Client: What is the target, and where does the binder sit?

Consultant: It is a globin from the Terrabacteria group, possibly one domain of a larger protein. The site is a largely hydrophobic surface of helices and loops, edged with polar and charged residues. All structures and outcomes here are computed, not measured.

Client: The target sequence is: MDPVGLVYKAIGSDEPFYRLVEHFYAGVEKDPILRPLYPEDLAPGKEHLALFLIQRTGGRQTYSEQRGHPRMRQRHMPFKIGRKERDAWIKNMDAALDAVPEFAPHAQTMREFFDSFATFMINQPE

My starting minibinder, 74 residues long, is: QKRKLSDKELMLDLMYQLAVAEKAARGETKPPNFAEMQMAYFELVMRGYIKDNGEVTREQVERMSKEYGLELNQ

Structure prediction before any mutation:
Amino acid sequence: MDPVGLVYKAIGSDEPFYRLVEHFYAGVEKDPILRPLYPEDLAPGKEHLALFLIQRTGGRQTYSEQRGHPRMRQRHMPFKIGRKERDAWIKNMDAALDAVPEFAPHAQTMREFFDSFATFMINQPE
Amino acid sequence: QKRKLSDKELMLDLMYQLAVAEKAARGETKPPNFAEMQMAYFELVMRGYIKDNGEVTREQVERMSKEYGLELNQ
Repeated sequence: MDPVGLVYKAIGSDEPFYRLVEHFYAGVEKDPILRPLYPEDLAPGKEHLALFLIQRTGGRQTYSEQRGHPRMRQRHMPFKIGRKERDAWIKNMDAALDAVPEFAPHAQTMREFFDSFATFMINQPE
Repeated sequence: QKRKLSDKELMLDLMYQLAVAEKAARGETKPPNFAEMQMAYFELVMRGYIKDNGEVTREQVERMSKEYGLELNQ
């Protein structure tokens, strides 16, 4: 069973996902740990994350095609993610989930999904 | 000191390589920022390379490397 993939059908619309993302990014904007990791303009990231969450949870499937051009290679990430950054990300997303009532029945499912992402992104030794 | 990379660490590296390649295909020369890597992770969950719980298998690492033509840096 795919519990994440059932969330959209239970919520029933796109709008709560956009509210979730707005709350999350409002937290990012004020968080001195996270803000430097994100670009000056947060709007494209908000849209992208909302569309992903709608699709991942079982809503409409919106996907941009990738266009072919000569590839460039970059071997090293220009940012460092450790426990401090992971915890800040989780804190802001947990606050966003608490702020959108439609997510209350799905909070554990969504937290487990998001916690796994935040932990995966650690690229520094503990 | 030099150590063997875990499957997760290999996938993180492959994920970064793919994001760089996709930006280059769009004509973008700056390396992926964290927001772009955030979305790259979620895309790989959608495509089945990373499980919802963040687990990655060697089979998925090798599949991704082959499917996208990416280097395994072991």

How do they meet?

Consultant: Binder helix 1 lies against target M77, F120 and M121. Helix 2 sets F34 and F42 among the target's aromatic residues, and D52, in the following loop, forms a salt bridge with target R56.

Client: Does Y16F with A21Q make the predicted binding less effective?

Consultant: No, more effective. In helix 1, binder F16 keeps tyrosine's packing against target Q74, H76, M77 and P78, but loses R75. Position 21 only grazes the target, at G68 and P70 instead of R71 and M72. Neither substitution can be credited alone, and both enter the best design so far.

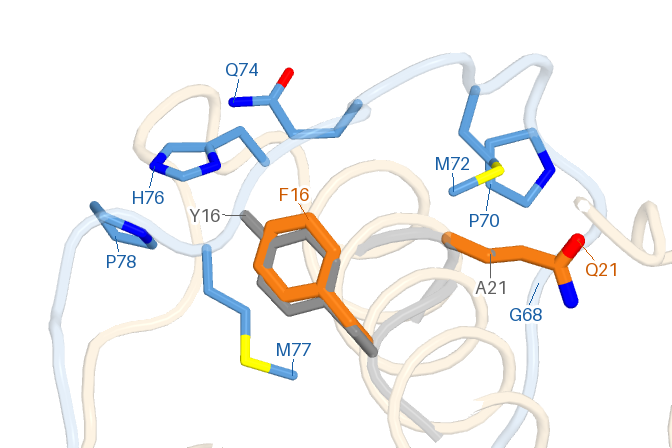
Y16F and A21Q near target G68, P70, Q74 and M77, with old side chains gray, new ones orange and target residues blue. These views use one predicted model apiece and draw its polar contacts as dashes; only those that persist from model to model count as bonds in the text.

Client: Rate F34I with Y41F: is it predicted to help, hurt or be neutral?

Consultant: It hurts badly. In helix 2, binder F34 nestles among target L37, Y38, F79, I81, W89, F117 and M121, while Y41 meets target F117 and F120. The mutant cannot be placed reliably. Isoleucine may underfill the pocket, though the lost hydroxyl at 41 could also matter.

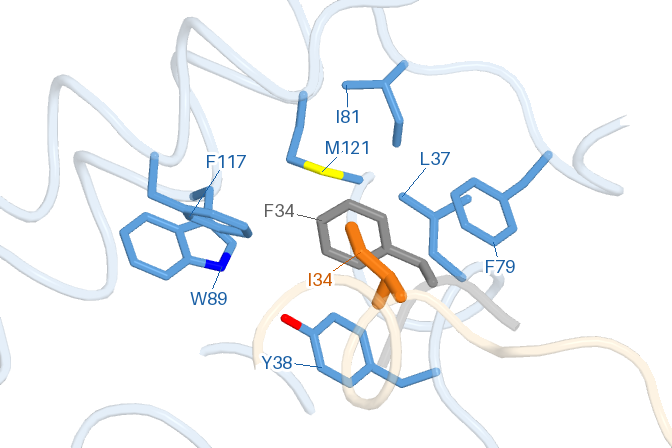
F34I amid target L37, F79, W89 and F117.

Client: Does F16Y with D52Q represent an improvement in modelled binding?

Consultant: No, a large regression. Binder position 16 regains a hydroxyl beside target H76 and M77, and neutral glutamine cannot reproduce D52's salt bridge to target R56. With no dependable pose, the cause stays open.

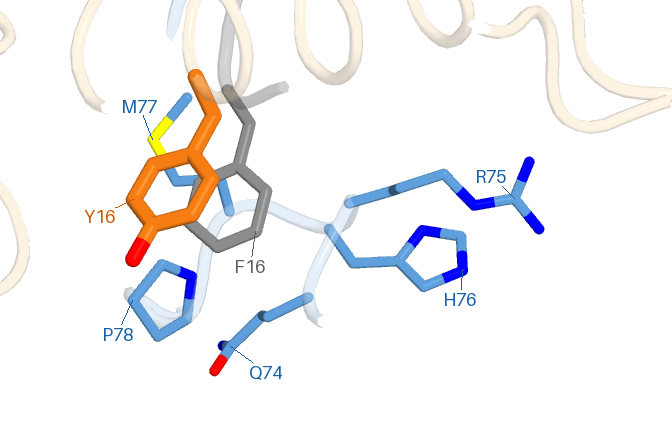
F16Y beside target Q74 through P78.

Client: Up, down or flat: where does P32R with F42I send predicted binding?

Consultant: Down. Binder loop residue P32 only brushes the target, whereas F42 contacts target L49, F52, F113, F114 and F117. The mutant's placement is uncertain. Removing a ring from that aromatic cluster may be costly, as may losing proline's rigidity.

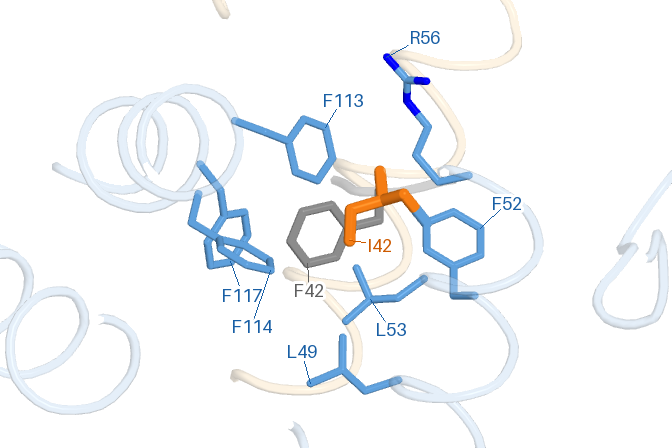
F42I among target L49, F52, F113, F114 and F117.

Client: Does L12N with M46I reduce computed binding?

Consultant: Yes, sharply. Binder L12, in helix 1, rests on target M77, F120, M121 and N123, and M46, in helix 2, on target F52, Q55 and R56. No trustworthy pose emerges. Polar asparagine may suit that greasy patch poorly, and branched isoleucine may strain its helix.

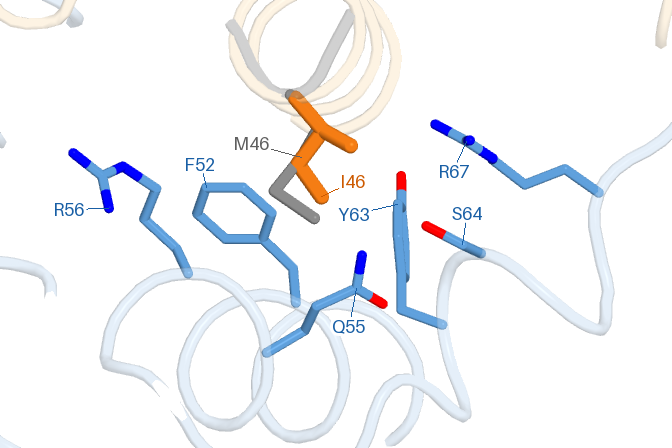
M46I near target F52, Q55 and R56.

Client: Should I expect F42Y with N53D to leave binding intact, or change it?

Consultant: Expect a change, much for the worse. Binder position 42 brings a hydroxyl to the target's phenylalanine cluster, and loop position 53, whose backbone hydrogen-bonds to target S116, becomes charged. Burying that hydroxyl could be expensive, but the new contacts are unresolved and either substitution could be responsible.

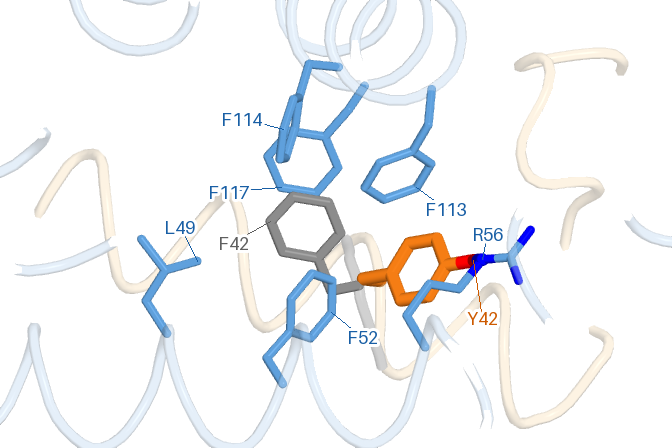
F42Y among target F52, F113, F114 and F117.

Client: Is N53Q predicted to render the binder less effective?

Consultant: Yes, less effective. The backbone hydrogen bond to target S116 survives the longer side chain, and binder N33 even gains contact with target P39. The contacts do not explain the decline.

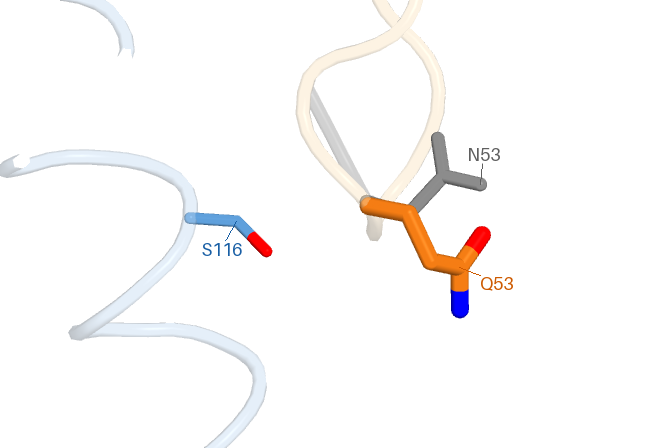
N53Q beside target S116.

Client: How does F34V rate in the predictions: helpful, harmful or neutral?

Consultant: Harmful. Valine still touches target L37, Y38 and F79 but no longer reaches I81, W89, F117 or M121. Binder Q38 also loses its hydrogen bond to target Y25. The pocket appears to need a large side chain, which fits the earlier isoleucine mutant too.

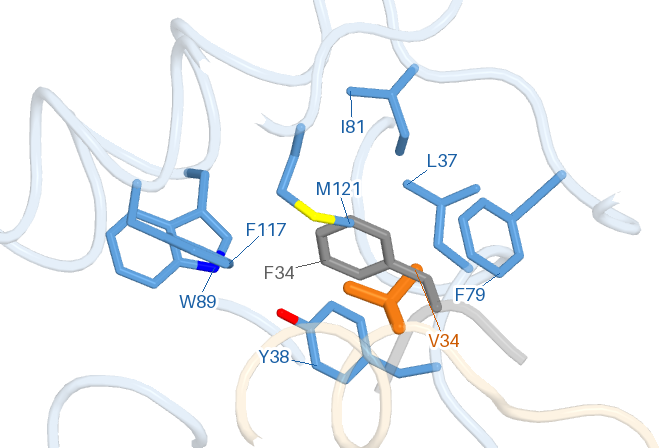
F34V amid target L37, Y38, F79, I81 and W89.

Client: Is E36D with M39D an improvement in predicted binding?

Consultant: Yes, an improvement. Both lie in helix 2, where position 36 has no lasting target contact before or after. Binder M39 leans on target H48, L49 and F52, whereas D39 hydrogen-bonds to H48, suggesting that a short polar partner suits this histidine. A backbone hydrogen bond also appears between binder F34 and target L37. The credit cannot be divided, and both substitutions are kept.

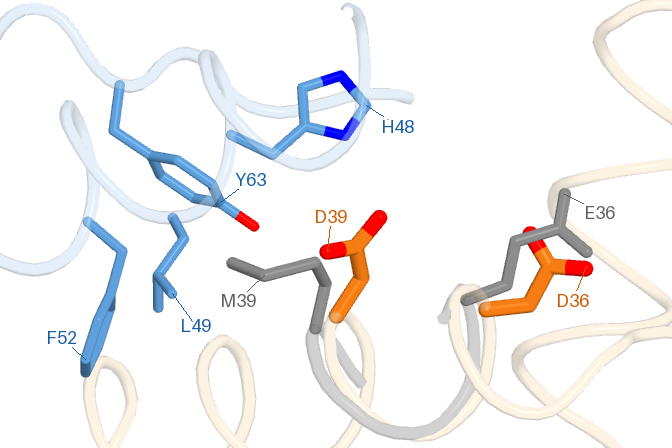
M39D and E36D, with target H48, L49, F52 and Y63.

Client: Does modelled binding go up, go down or stay flat with M46D and D52S?

Consultant: Up. Binder D46 trades methionine's packing on target F52 and R56 for a hydrogen bond to Q55. Binder S52 gives up the salt bridge but hydrogen-bonds to target D2 and R56, removing a negative charge near D2. Either could contribute, and this becomes the best design so far.

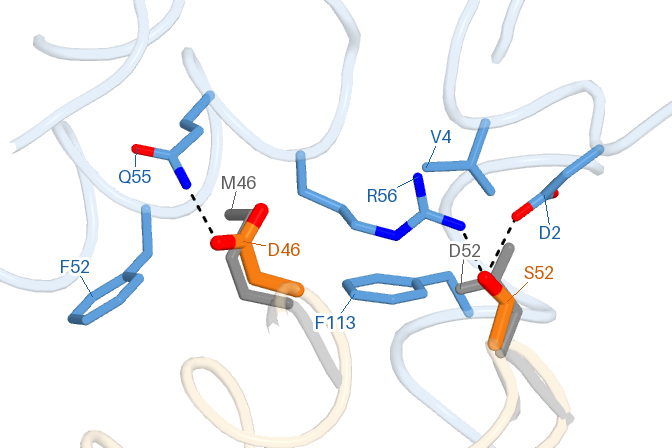
D52S and M46D near target D2, F52, Q55 and R56.

Client: Does F16Y with K23N reduce predicted binding?

Consultant: Yes, greatly. Binder Y16 loses target M72 while gaining R75 and a hydrogen bond to the backbone of H76. Position 23, also in helix 1, makes no consistent contact either way. An extra hydrogen bond does not guarantee a better design.

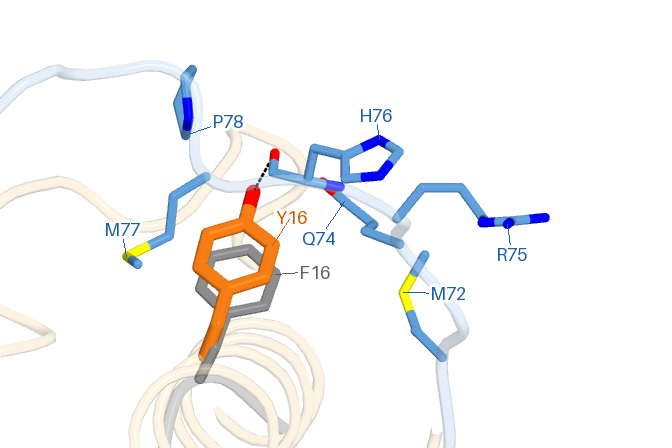
F16Y near target M72, R75 and H76.

Client: Should I expect F16Y alone to preserve binding or alter it?

Consultant: Expect it to alter it, for the worse. The ring again exchanges target M72 for R75 and H76, now without the hydrogen bond. This target loop seems to prefer a ring with no hydroxyl, in line with every mutant so far at binder position 16.

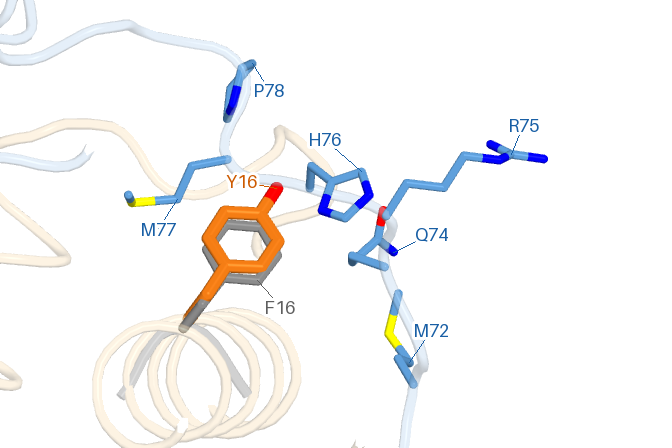
F16Y alongside target M72, M77 and P78.

Client: Does Q17H with A35F make computed binding less effective?

Consultant: Yes, far less. Binder Q17, in helix 1, has no stable contact, while H17 touches target Q74 and hydrogen-bonds to the R75 backbone. In helix 2, binder F35 extends beyond alanine's partner, target Y38, to P39 and G45. However, binder F16 loses target M72, and binder D39 its packing on target H48. The added bulk may unsettle neighbouring contacts.

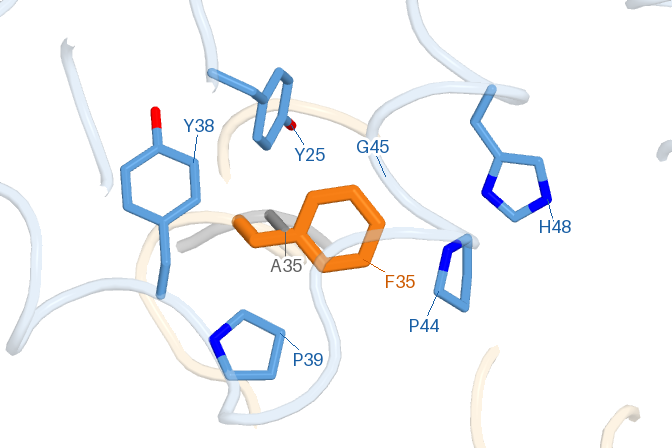
A35F near target Y38, P39, G45 and H48.

Client: Is T29G predicted to help, hurt or do neither?

Consultant: It hurts. Neither residue at this binder loop position holds on to the target, yet binder F16 loses target M72, F34 loses target F79, and S52 its hydrogen bond to target D2. Glycine may loosen the link between the binding helices.

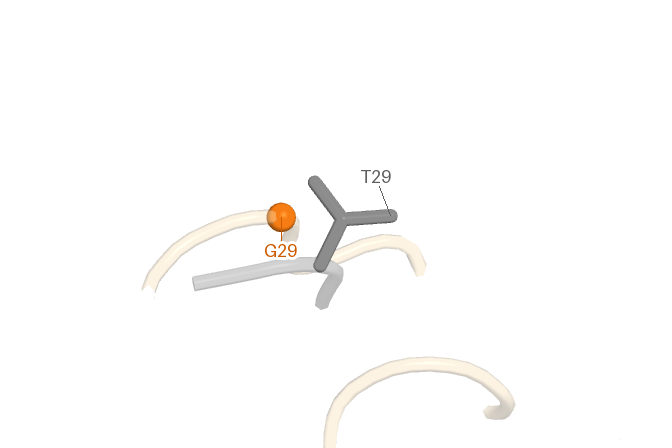
T29G, with no target residue close enough to draw.

Client: Does S52A with Y68F improve modelled binding?

Consultant: No, it is a regression. Alanine lacks serine's hydroxyl, so the hydrogen bonds to target D2 and R56 vanish, and contact with F113 fades. Binder position 68, in helix 3, goes from no regular contact to skimming target R67 and H69. The lost bonds are the likelier cause, though that is not isolated.

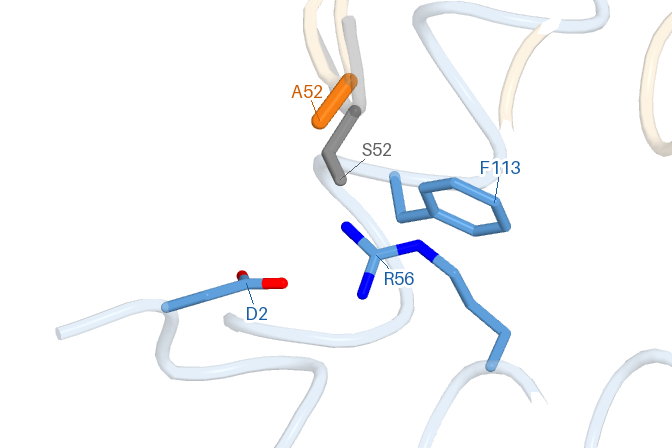
S52A near target D2, R56 and F113.

Client: Up, down or flat for predicted binding with M37F?

Consultant: Far down. This helix 2 residue meets target M77, F79 and M121 either way, and binder S52 loses its bond to target D2. That hardly explains so large a drop. Perhaps a rigid ring fits less well than flexible methionine.

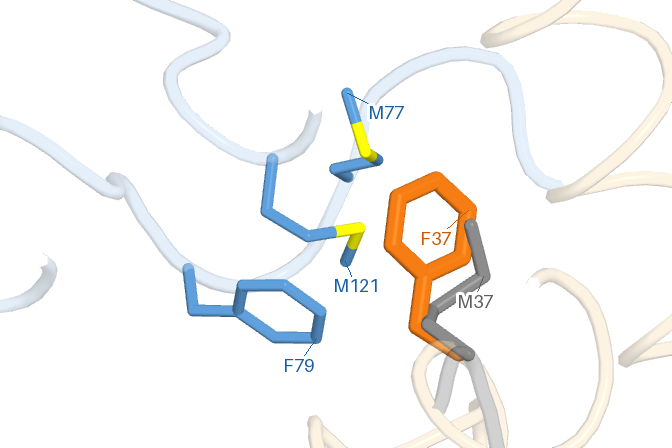
M37F against target M77, F79 and M121.

Client: Does S52D reduce expected binding?

Consultant: No, it increases it, and the substitution stays. Aspartate replaces serine's hydrogen bonds with the salt bridge to target R56 and adds contact with V4, apparently outweighing the like charge of nearby D2. Since this undoes D52S, the earlier paired gain points to M46D.

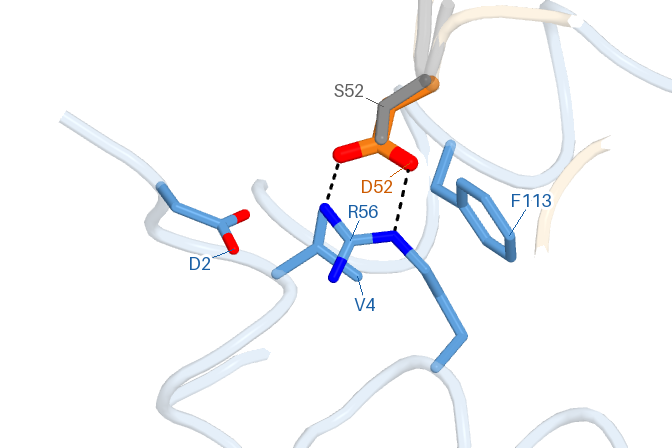
S52D near target D2, V4, R56 and F113.

Client: Which design is best overall?

Consultant: That last mutant, carrying Y16F, A21Q, E36D, M39D and M46D. It is predicted to bind far better than the start, with a confidently modelled interface. Its sequence is: QKRKLSDKELMLDLMFQLAVQEKAARGETKPPNFADMQDAYFELVDRGYIKDNGEVTREQVERMSKEYGLELNQ

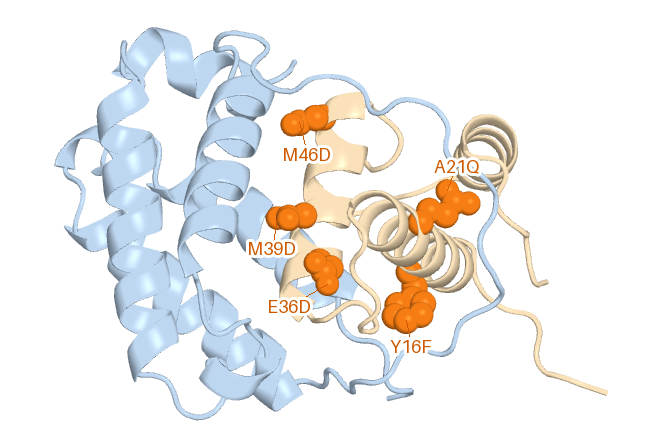
The final complex, with the target pale blue, the binder pale orange and side chains that differ from the start as orange spheres.

Client: So what does this target want from a binder?

Consultant: The predictions favor a hydrophobic centre on helix 2: phenylalanine at 34 reaching target W89, flexible methionine at 37, and probably phenylalanine at 42, which is only varied in pairs. Binder Q38, never varied, hydrogen-bonds to target Y25, Y38 and W89. Helix 1 covers target F120 with nonpolar side chains and does best with phenylalanine at 16.

Around that centre they favor aspartates: at 46 beside target Q55, at 52 paired with target R56 and, less certainly, at 39 bonded to target H48. They disfavor shrinking binder position 34, a hydroxyl at 16, a ring at 37, glycine at 29 and glutamine at 53. Enlarging 17 and 35 together also fares poorly, even though both gain contacts.